# Reshaping a nanobody against a thiamine-binding domain protein

The target, a thiamine-binding protein domain-containing protein from Deferribacterales, has this sequence: MSAMVFFSATPIGKEESVSKYVARVVKKIKESGFNWQLTPMGTIVEGENLKEVLNVVADAVEELKDCNRISISIKIDYRRDRKSGLDKKVESVMSKIEK

The starting binder is a 120-residue nanobody: QVQLQESGGGLVQAGGSLRLSCAASGSSFFITLMGWYRQAPGKQRELVAAITFNGKAVYANSVKGRFTISRDNAANTVYLQMNSLKPEDTAVYYCNVDARDFDFEEYDYWGQGTQVTVSS

A model of the two together, with the target as the first chain:
Amino acid sequence: MSAMVFFSATPIGKEESVSKYVARVVKKIKESGFNWQLTPMGTIVEGENLKEVLNVVADAVEELKDCNRISISIKIDYRRDRKSGLDKKVESVMSKIEK
Amino acid sequence: QVQLQESGGGLVQAGGSLRLSCAASGSSFFITLMGWYRQAPGKQRELVAAITFNGKAVYANSVKGRFTISRDNAANTVYLQMNSLKPEDTAVYYCNVDARDFDFEEYDYWGQGTQVTVSS
Repeated sequence: MSAMVFFSATPIGKEESVSKYVARVVKKIKESGFNWQLTPMGTIVEGENLKEVLNVVADAVEELKDCNRISISIKIDYRRDRKSGLDKKVESVMSKIEK
Repeated sequence: QVQLQESGGGLVQAGGSLRLSCAASGSSFFITLMGWYRQAPGKQRELVAAITFNGKAVYANSVKGRFTISRDNAANTVYLQMNSLKPEDTAVYYCNVDARDFDFEEYDYWGQGTQVTVSS
């Protein structure tokens, strides 16, 4: 199974800079051990279990305790019949090498 | 669309070193894997090394201990440091980037290739 989550979390009413809020969220994602990537458009988190990946996203957003209102967008590519995209690519590359 | 700009190839004597670089640019995508392949005359293109965003790297057995792949995530640039070069390393080296758009469609991009020639 593979769950790739693309999300952004935007505090409402905090207009000057969102970078410190993004940094807190990303720090929590880093600590989770899941594959992740920060992009200009949002954050990617990937794993095998959809619930676990979504729990990591939720936990990361909870680092914004000082924000009363947060707009969150989430898009998911969920594939039950394959491994995660990052791990599958590495495994596919290794299988072509032939040890 | 992703655009790839490769540099760093050339002619070097055996035992020498070269450093390849490949910068990926464009919008509306994210890169999942970057790497280097090579193709010697009369042979099939083979993987040399690949690296994930988080720094997990894999190497062909023939280059382990001599080549090091690294990436600069802020610049979307991958590097291949090639040390202790052998004539058998002579090939065209191709940058490869695996990317996705924000609808999760997968795209495979290849550089134009850069010649590496190792003389004995």

The site spans the target's strands and the nearby stretch from R82 to V93. The binder's CDR1 and CDR2 meet the strand carrying target W36 and Q37. CDR3 lays aromatic rings against target F6 and forms salt bridges with K75, D77, R82 and K89.

Every structure and outcome here is a computed prediction, with no assay behind it. Numbering runs sequentially along each chain rather than following an antibody scheme. Each variant is built on, and compared with, the best design so far: the baseline.

## 1. What does V58R do in CDR2?

V58R comes out about level in the prediction, and the baseline stands. The binder's valine rests against target V90. Arginine keeps that contact, reaches L86 and forms a salt bridge with D87. The gain may be offset by the cost of immobilizing a long, flexible side chain.

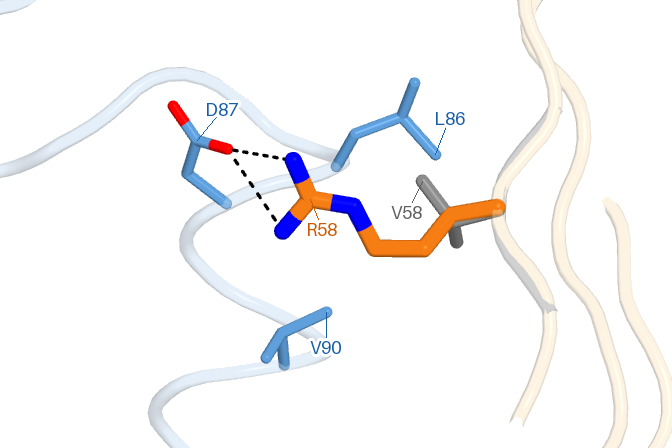
V58R near target L86, D87 and V90, with the old binder overlaid on the new pose: old side chain gray, new one orange, target residues blue. Each close-up shows one of several predicted models, with close polar atoms joined by dashes; a bond that most other predictions lack is treated as absent in the text.

## 2. How does L33I + D103F + E106K fare?

This variant comes out behind, with no reliable binding pose, and is dropped. In the baseline, CDR1's L33 lies against target K89, while CDR3's D103 and E106 pair with target K75 and R82. Removing both acids, and putting a positive charge where one faced arginine, is a plausible cause.

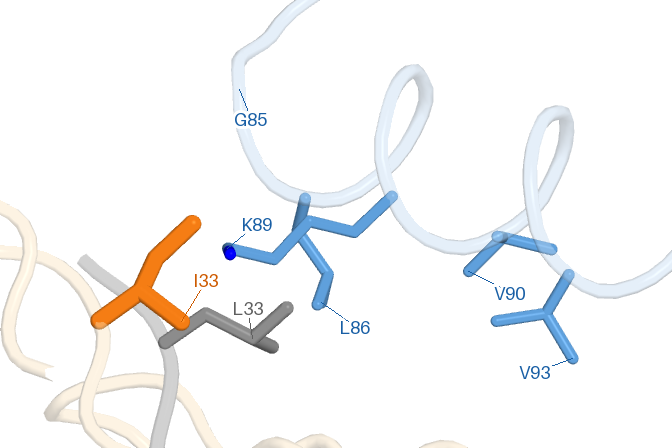
L33I with target G85, L86, K89, V90 and V93.

## 3. What happens with F30A in CDR1?

The prediction hardly moves with F30A, so phenylalanine stays. The binder's ring sits against target M4 and I44, whereas alanine only grazes Q37, T39 and I44. Apparently the ring contributes little overall.

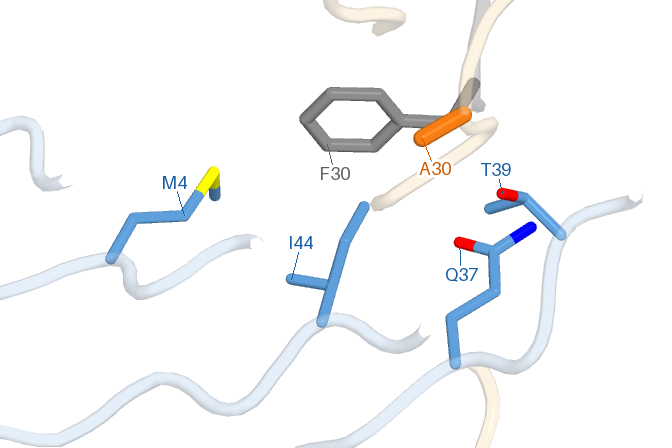
F30A with target M4, Q37, T39 and I44.

## 4. Where does F30L + D98S land?

The pair lands behind the baseline and is discarded, with no dependable pose to inspect. Leucine replaces the binder's ring at target M4 and I44, and serine removes CDR3's salt bridge to target K89. Since even alanine is tolerated at 30, the lost acid is the likelier cause, though it is not tested alone.

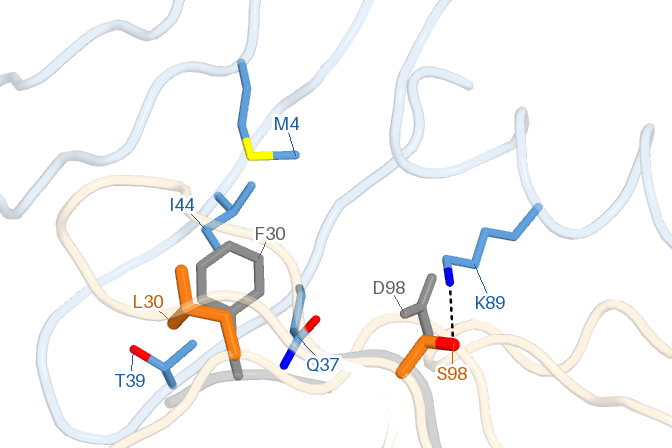
F30L + D98S with target M4, Q37, T39, I44 and K89.

## 5. What comes of L33I + T52L + F102Y?

This variant comes out ahead and becomes the baseline. In CDR1, I33 keeps target K89 and adds G85. In CDR2, T52 has no steady partner, but leucine nestles against target N35, G85 and L86. In CDR3, Y102 retains phenylalanine's contacts with target F6, T39 and M41 and its backbone hydrogen bond to K75, while adding a hydrogen bond to T39. The binder's framework Y37 also meets target V93.

Broader packing and the new hydrogen bond could both help, so no single replacement earns the credit.

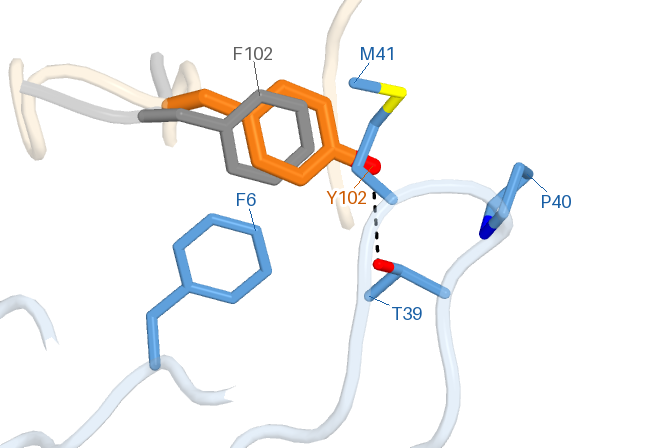
F102Y with target F6, T39, P40 and M41.

## 6. How does CDR3 respond to Y102W + F104Y?

The prediction puts this pair behind, and neither is kept. The binder's W102 loses target M41 and the hydrogen bond to T39. F104 lies against target M4, F6, K75, I76 and D77; tyrosine gives up F6 and I76 while gaining hydrogen bonds to K75 and R79. These polar gains seem a poor trade for nonpolar packing.

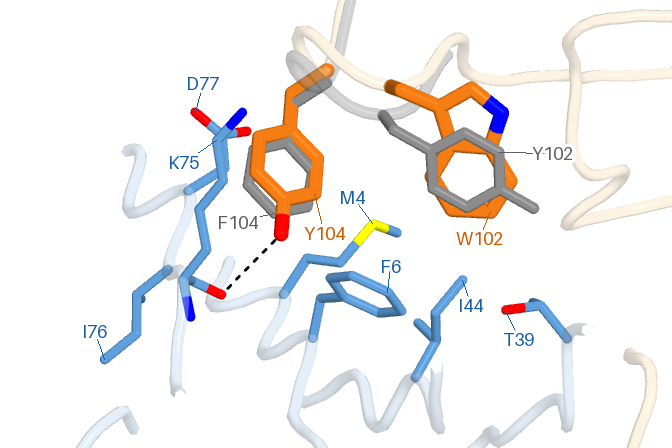
Y102W + F104Y with target M4, F6, T39, I44, K75, I76 and D77.

## 7. What about R100M + Y102W + E106D in CDR3?

Together they finish behind, leaving the baseline intact. Methionine keeps target M4 and escapes the binder arginine's like-charge neighbors, target R79 and R82, but forfeits the salt bridge to D77. W102 loses target T39. The shorter acid at 106 pairs with target K89 instead of R82 and K88. The whole pose shifts, making the cause hard to assign.

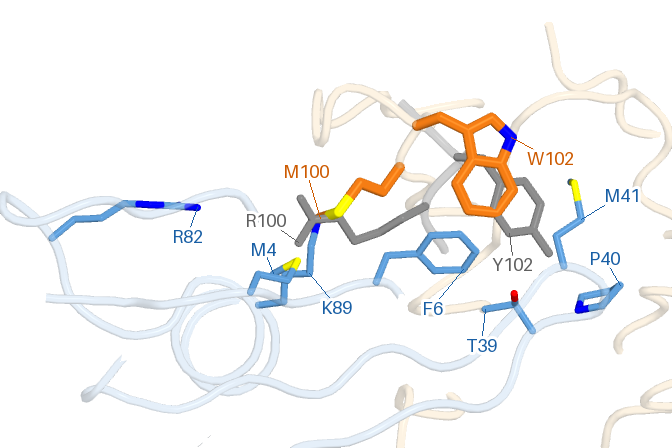
R100M + Y102W with target M4, F6, T39, P40, M41, R82 and K89.

## 8. What effect does I31P + D108R have?

I31P + D108R falls behind and is set aside. In CDR1, proline preserves the backbone hydrogen bond to target Q37, and CDR3's position 108 has no steady target contact in either form. These local contacts do not explain the result. Elsewhere, binder Y37 loses target K89 and V93, and binder L52 loses N35, suggesting an indirect effect.

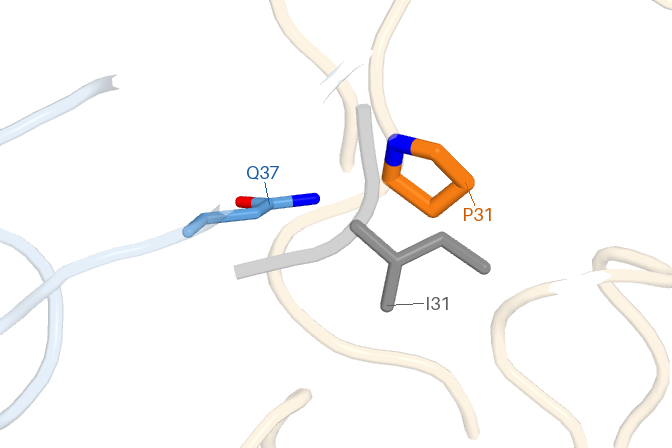
I31P beside target Q37.

## 9. What follows from D98R in CDR3?

D98R comes out behind, so aspartate stays. The binder's acid touches target K89 and forms a salt bridge with it, while arginine merely brushes V93. The pose shifts, bringing binder R100 near the like charge of K89 and pulling binder Y37 off K89 and V93. A positive charge appears ill suited to this lysine-rich stretch.

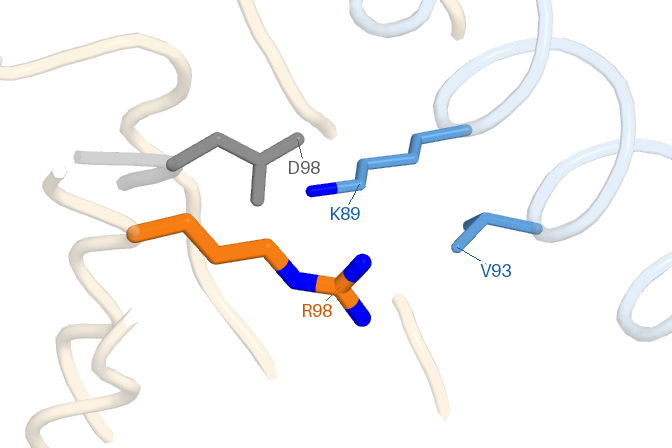
D98R with target K89 and V93.

## 10. How does F53Y + A57L + D103E compare?

It trails the baseline and goes no further. In CDR2, Y53 keeps target W36 and Q37, adds N35 and L86, and hydrogen-bonds to E46. L57 loses alanine's faint touch on target L86, while CDR3's E103 preserves the K75 salt bridge. Meanwhile binder L52 leaves target N35 and G85, and binder V58 leaves L86. The gains at 53 may come at its neighbors' expense.

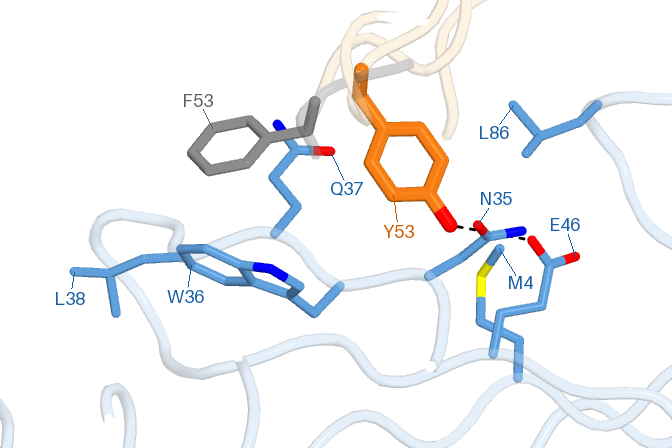
F53Y with target M4, N35, W36, Q37, L38, E46 and L86.

## 11. What does F53L + F104D + E106Q do?

This variant comes out far behind, yields no trustworthy pose and is rejected. It removes the binder's ring at target W36 and Q37, puts an acid where F104 meets target F6, I76 and D77, and neutralizes the partner of target R82 and K88. Burying a charge beside D77 looks especially costly, but any of the three could contribute.

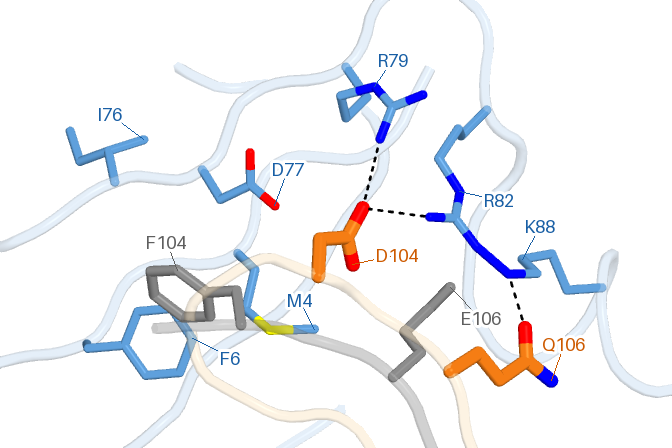
F104D + E106Q with target M4, F6, I76, D77, R79, R82 and K88.

## 12. How does V58R fare on the current baseline?

Once again V58R is roughly even, and valine remains. The binder's valine now touches target L86; arginine adds V90 and the D87 salt bridge. An attractive contact need not improve the overall prediction, perhaps because water competes for exposed charges.

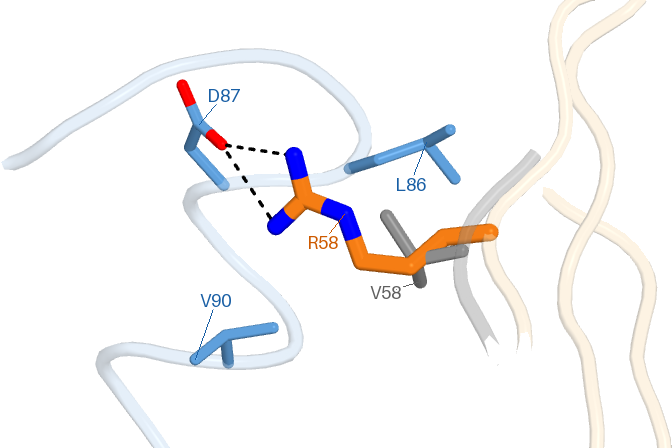
V58R with target L86, D87 and V90.

## 13. What happens with Y102E in CDR3?

Y102E ends up behind, and tyrosine is retained. The binder's glutamate keeps the backbone hydrogen bond to target K75 but loses the packing on F6, T39 and M41, along with the T39 hydrogen bond. New CDR2 contacts do not compensate. This largely nonpolar patch seems to suit a ring better than a charge.

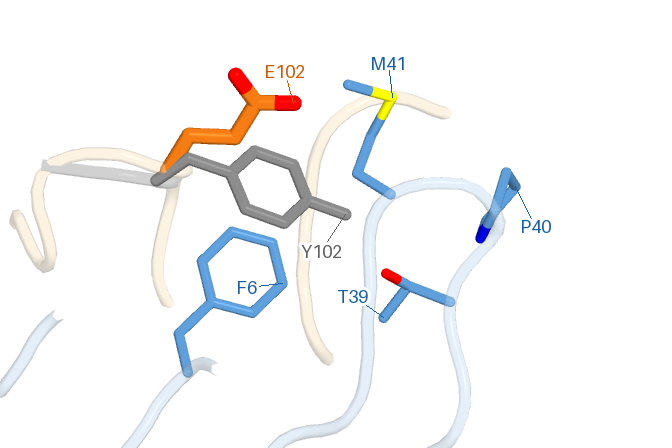
Y102E with target F6, T39, P40 and M41.

## 14. What does F104L change in CDR3?

F104L comes out ahead in the prediction and enters the baseline. The binder's leucine keeps target F6, K75, I76 and D77, giving up M4. Binder D98 gains a salt bridge to target K88, although other contacts fade, including binder F30's with target M4 and Q37. A smaller nonpolar side chain may let the loop settle more comfortably, a reading consistent with the tyrosine and aspartate variants.

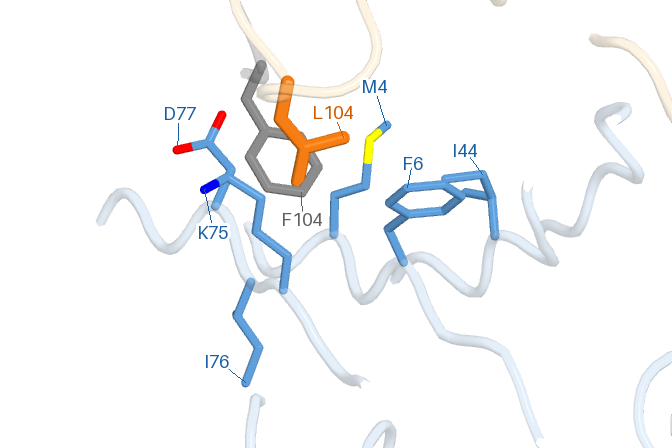
F104L with target M4, F6, I44, K75, I76 and D77.

## 15. Where does F30I + F53W come out?

The pair moves ahead, and both replacements are carried forward. In CDR1, isoleucine covers target T39 and I44 just as phenylalanine does. In CDR2, tryptophan keeps target W36 and Q37 and extends to L38. That wider cover of the strand is a plausible benefit, though neither replacement is tested alone. Binder R100 also picks up a like-charge neighbor, target K88.

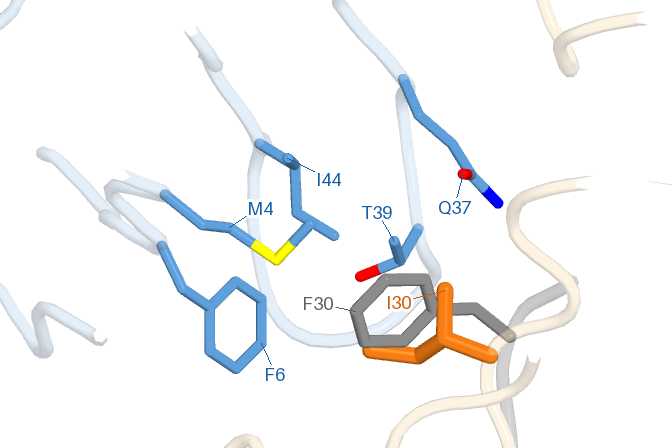
F30I with target M4, F6, Q37, T39 and I44.

## 16. What results from A50W + E106D?

This pair drops far behind, with no credible pose, and is abandoned. CDR2's A50 only skims target L86 and K89, so there may be too little room for tryptophan. CDR3's E106 forms salt bridges with target R79, R82 and K88, which a shorter aspartate may struggle to reach. Either could be responsible.

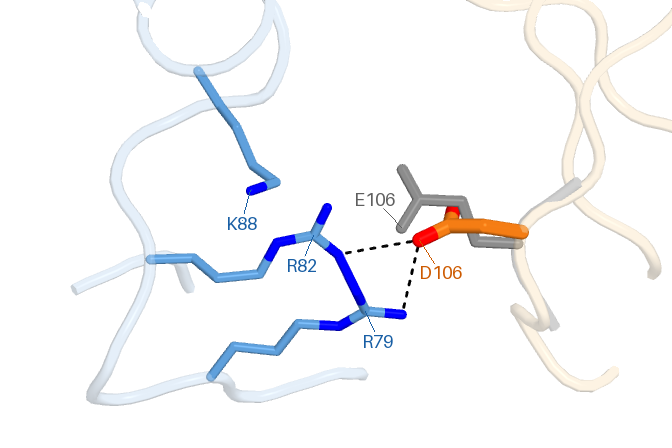
E106D with target R79, R82 and K88.

## 17. How does CDR2 take A50K + N54S + V58R?

The prediction places this variant ahead, and all three replacements are kept. Where alanine makes only light contact, the binder's K50 lies along target L86 and hydrogen-bonds to the backbone of L86 and K88. R58 trades valine's contact with target V90 for D87 packing, a D87 salt bridge and a hydrogen bond to the L86 backbone. S54, like asparagine, only grazes target N35 and W36. Binder Y37 gains target V90, while K89 loses its contacts with binder I33, N96 and D98.

Both long, basic side chains can donate hydrogen bonds to the loop's carbonyls. V58R alone is level on earlier baselines, so K50 or the combination may be what matters.

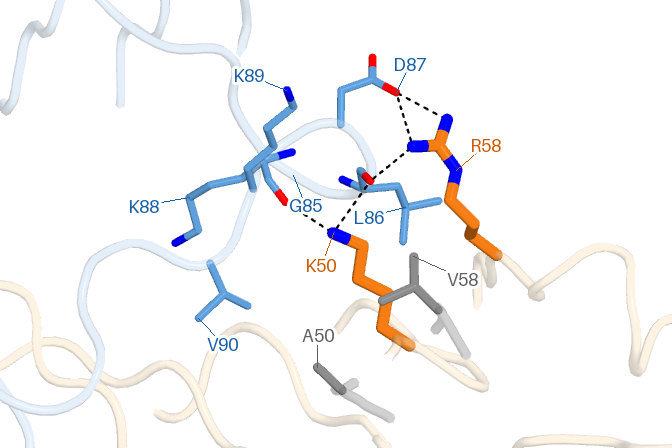
A50K + V58R with target G85, L86, D87, K88, K89 and V90.

## What does this target want from a binder?

The best design carries F30I + L33I + A50K + T52L + F53W + N54S + V58R + F102Y + F104L. It comes out far ahead of the start, with a confidently predicted interface.

Its sequence is: QVQLQESGGGLVQAGGSLRLSCAASGSSFIITIMGWYRQAPGKQRELVAKILWSGKARYANSVKGRFTISRDNAANTVYLQMNSLKPEDTAVYYCNVDARDYDLEEYDYWGQGTQVTVSS

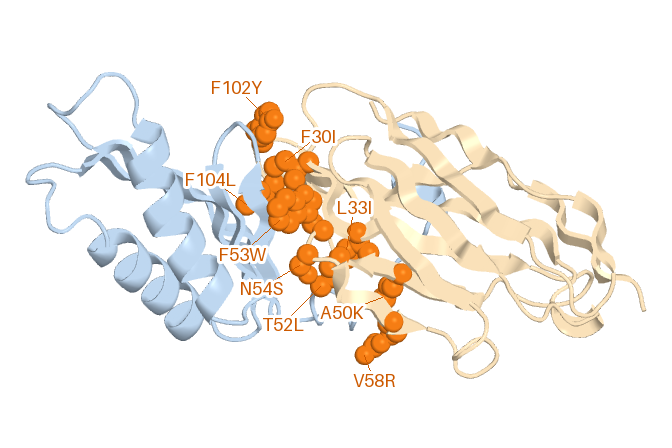
The final complex, with the target pale blue, the binder pale orange and side chains that differ from the start as orange spheres.

On the target's strands, the predictions favor well-fitted nonpolar packing. That means a ring such as tyrosine at binder 102 against target F6 and M41, leucine at 104 against F6 and I76, and tryptophan at 53 along W36 to L38. Binder position 30 seems more forgiving.

At the target's G85 to K88 loop, they favor aliphatic side chains at binder 33 and 52, with K50 and R58 reaching the backbone and D87, though this evidence comes from combined replacements. They also favor keeping binder D98 and E106 opposite the basic cluster of target R79, R82 and K88, with binder R100 paired to target D77.

The clearest things to avoid, according to the predictions, are an acid at binder 102 and arginine at 98. Tryptophan at 50 or 102, tyrosine or aspartate at 104, and any replacement of E106 are also suspect, although each appears only alongside other changes.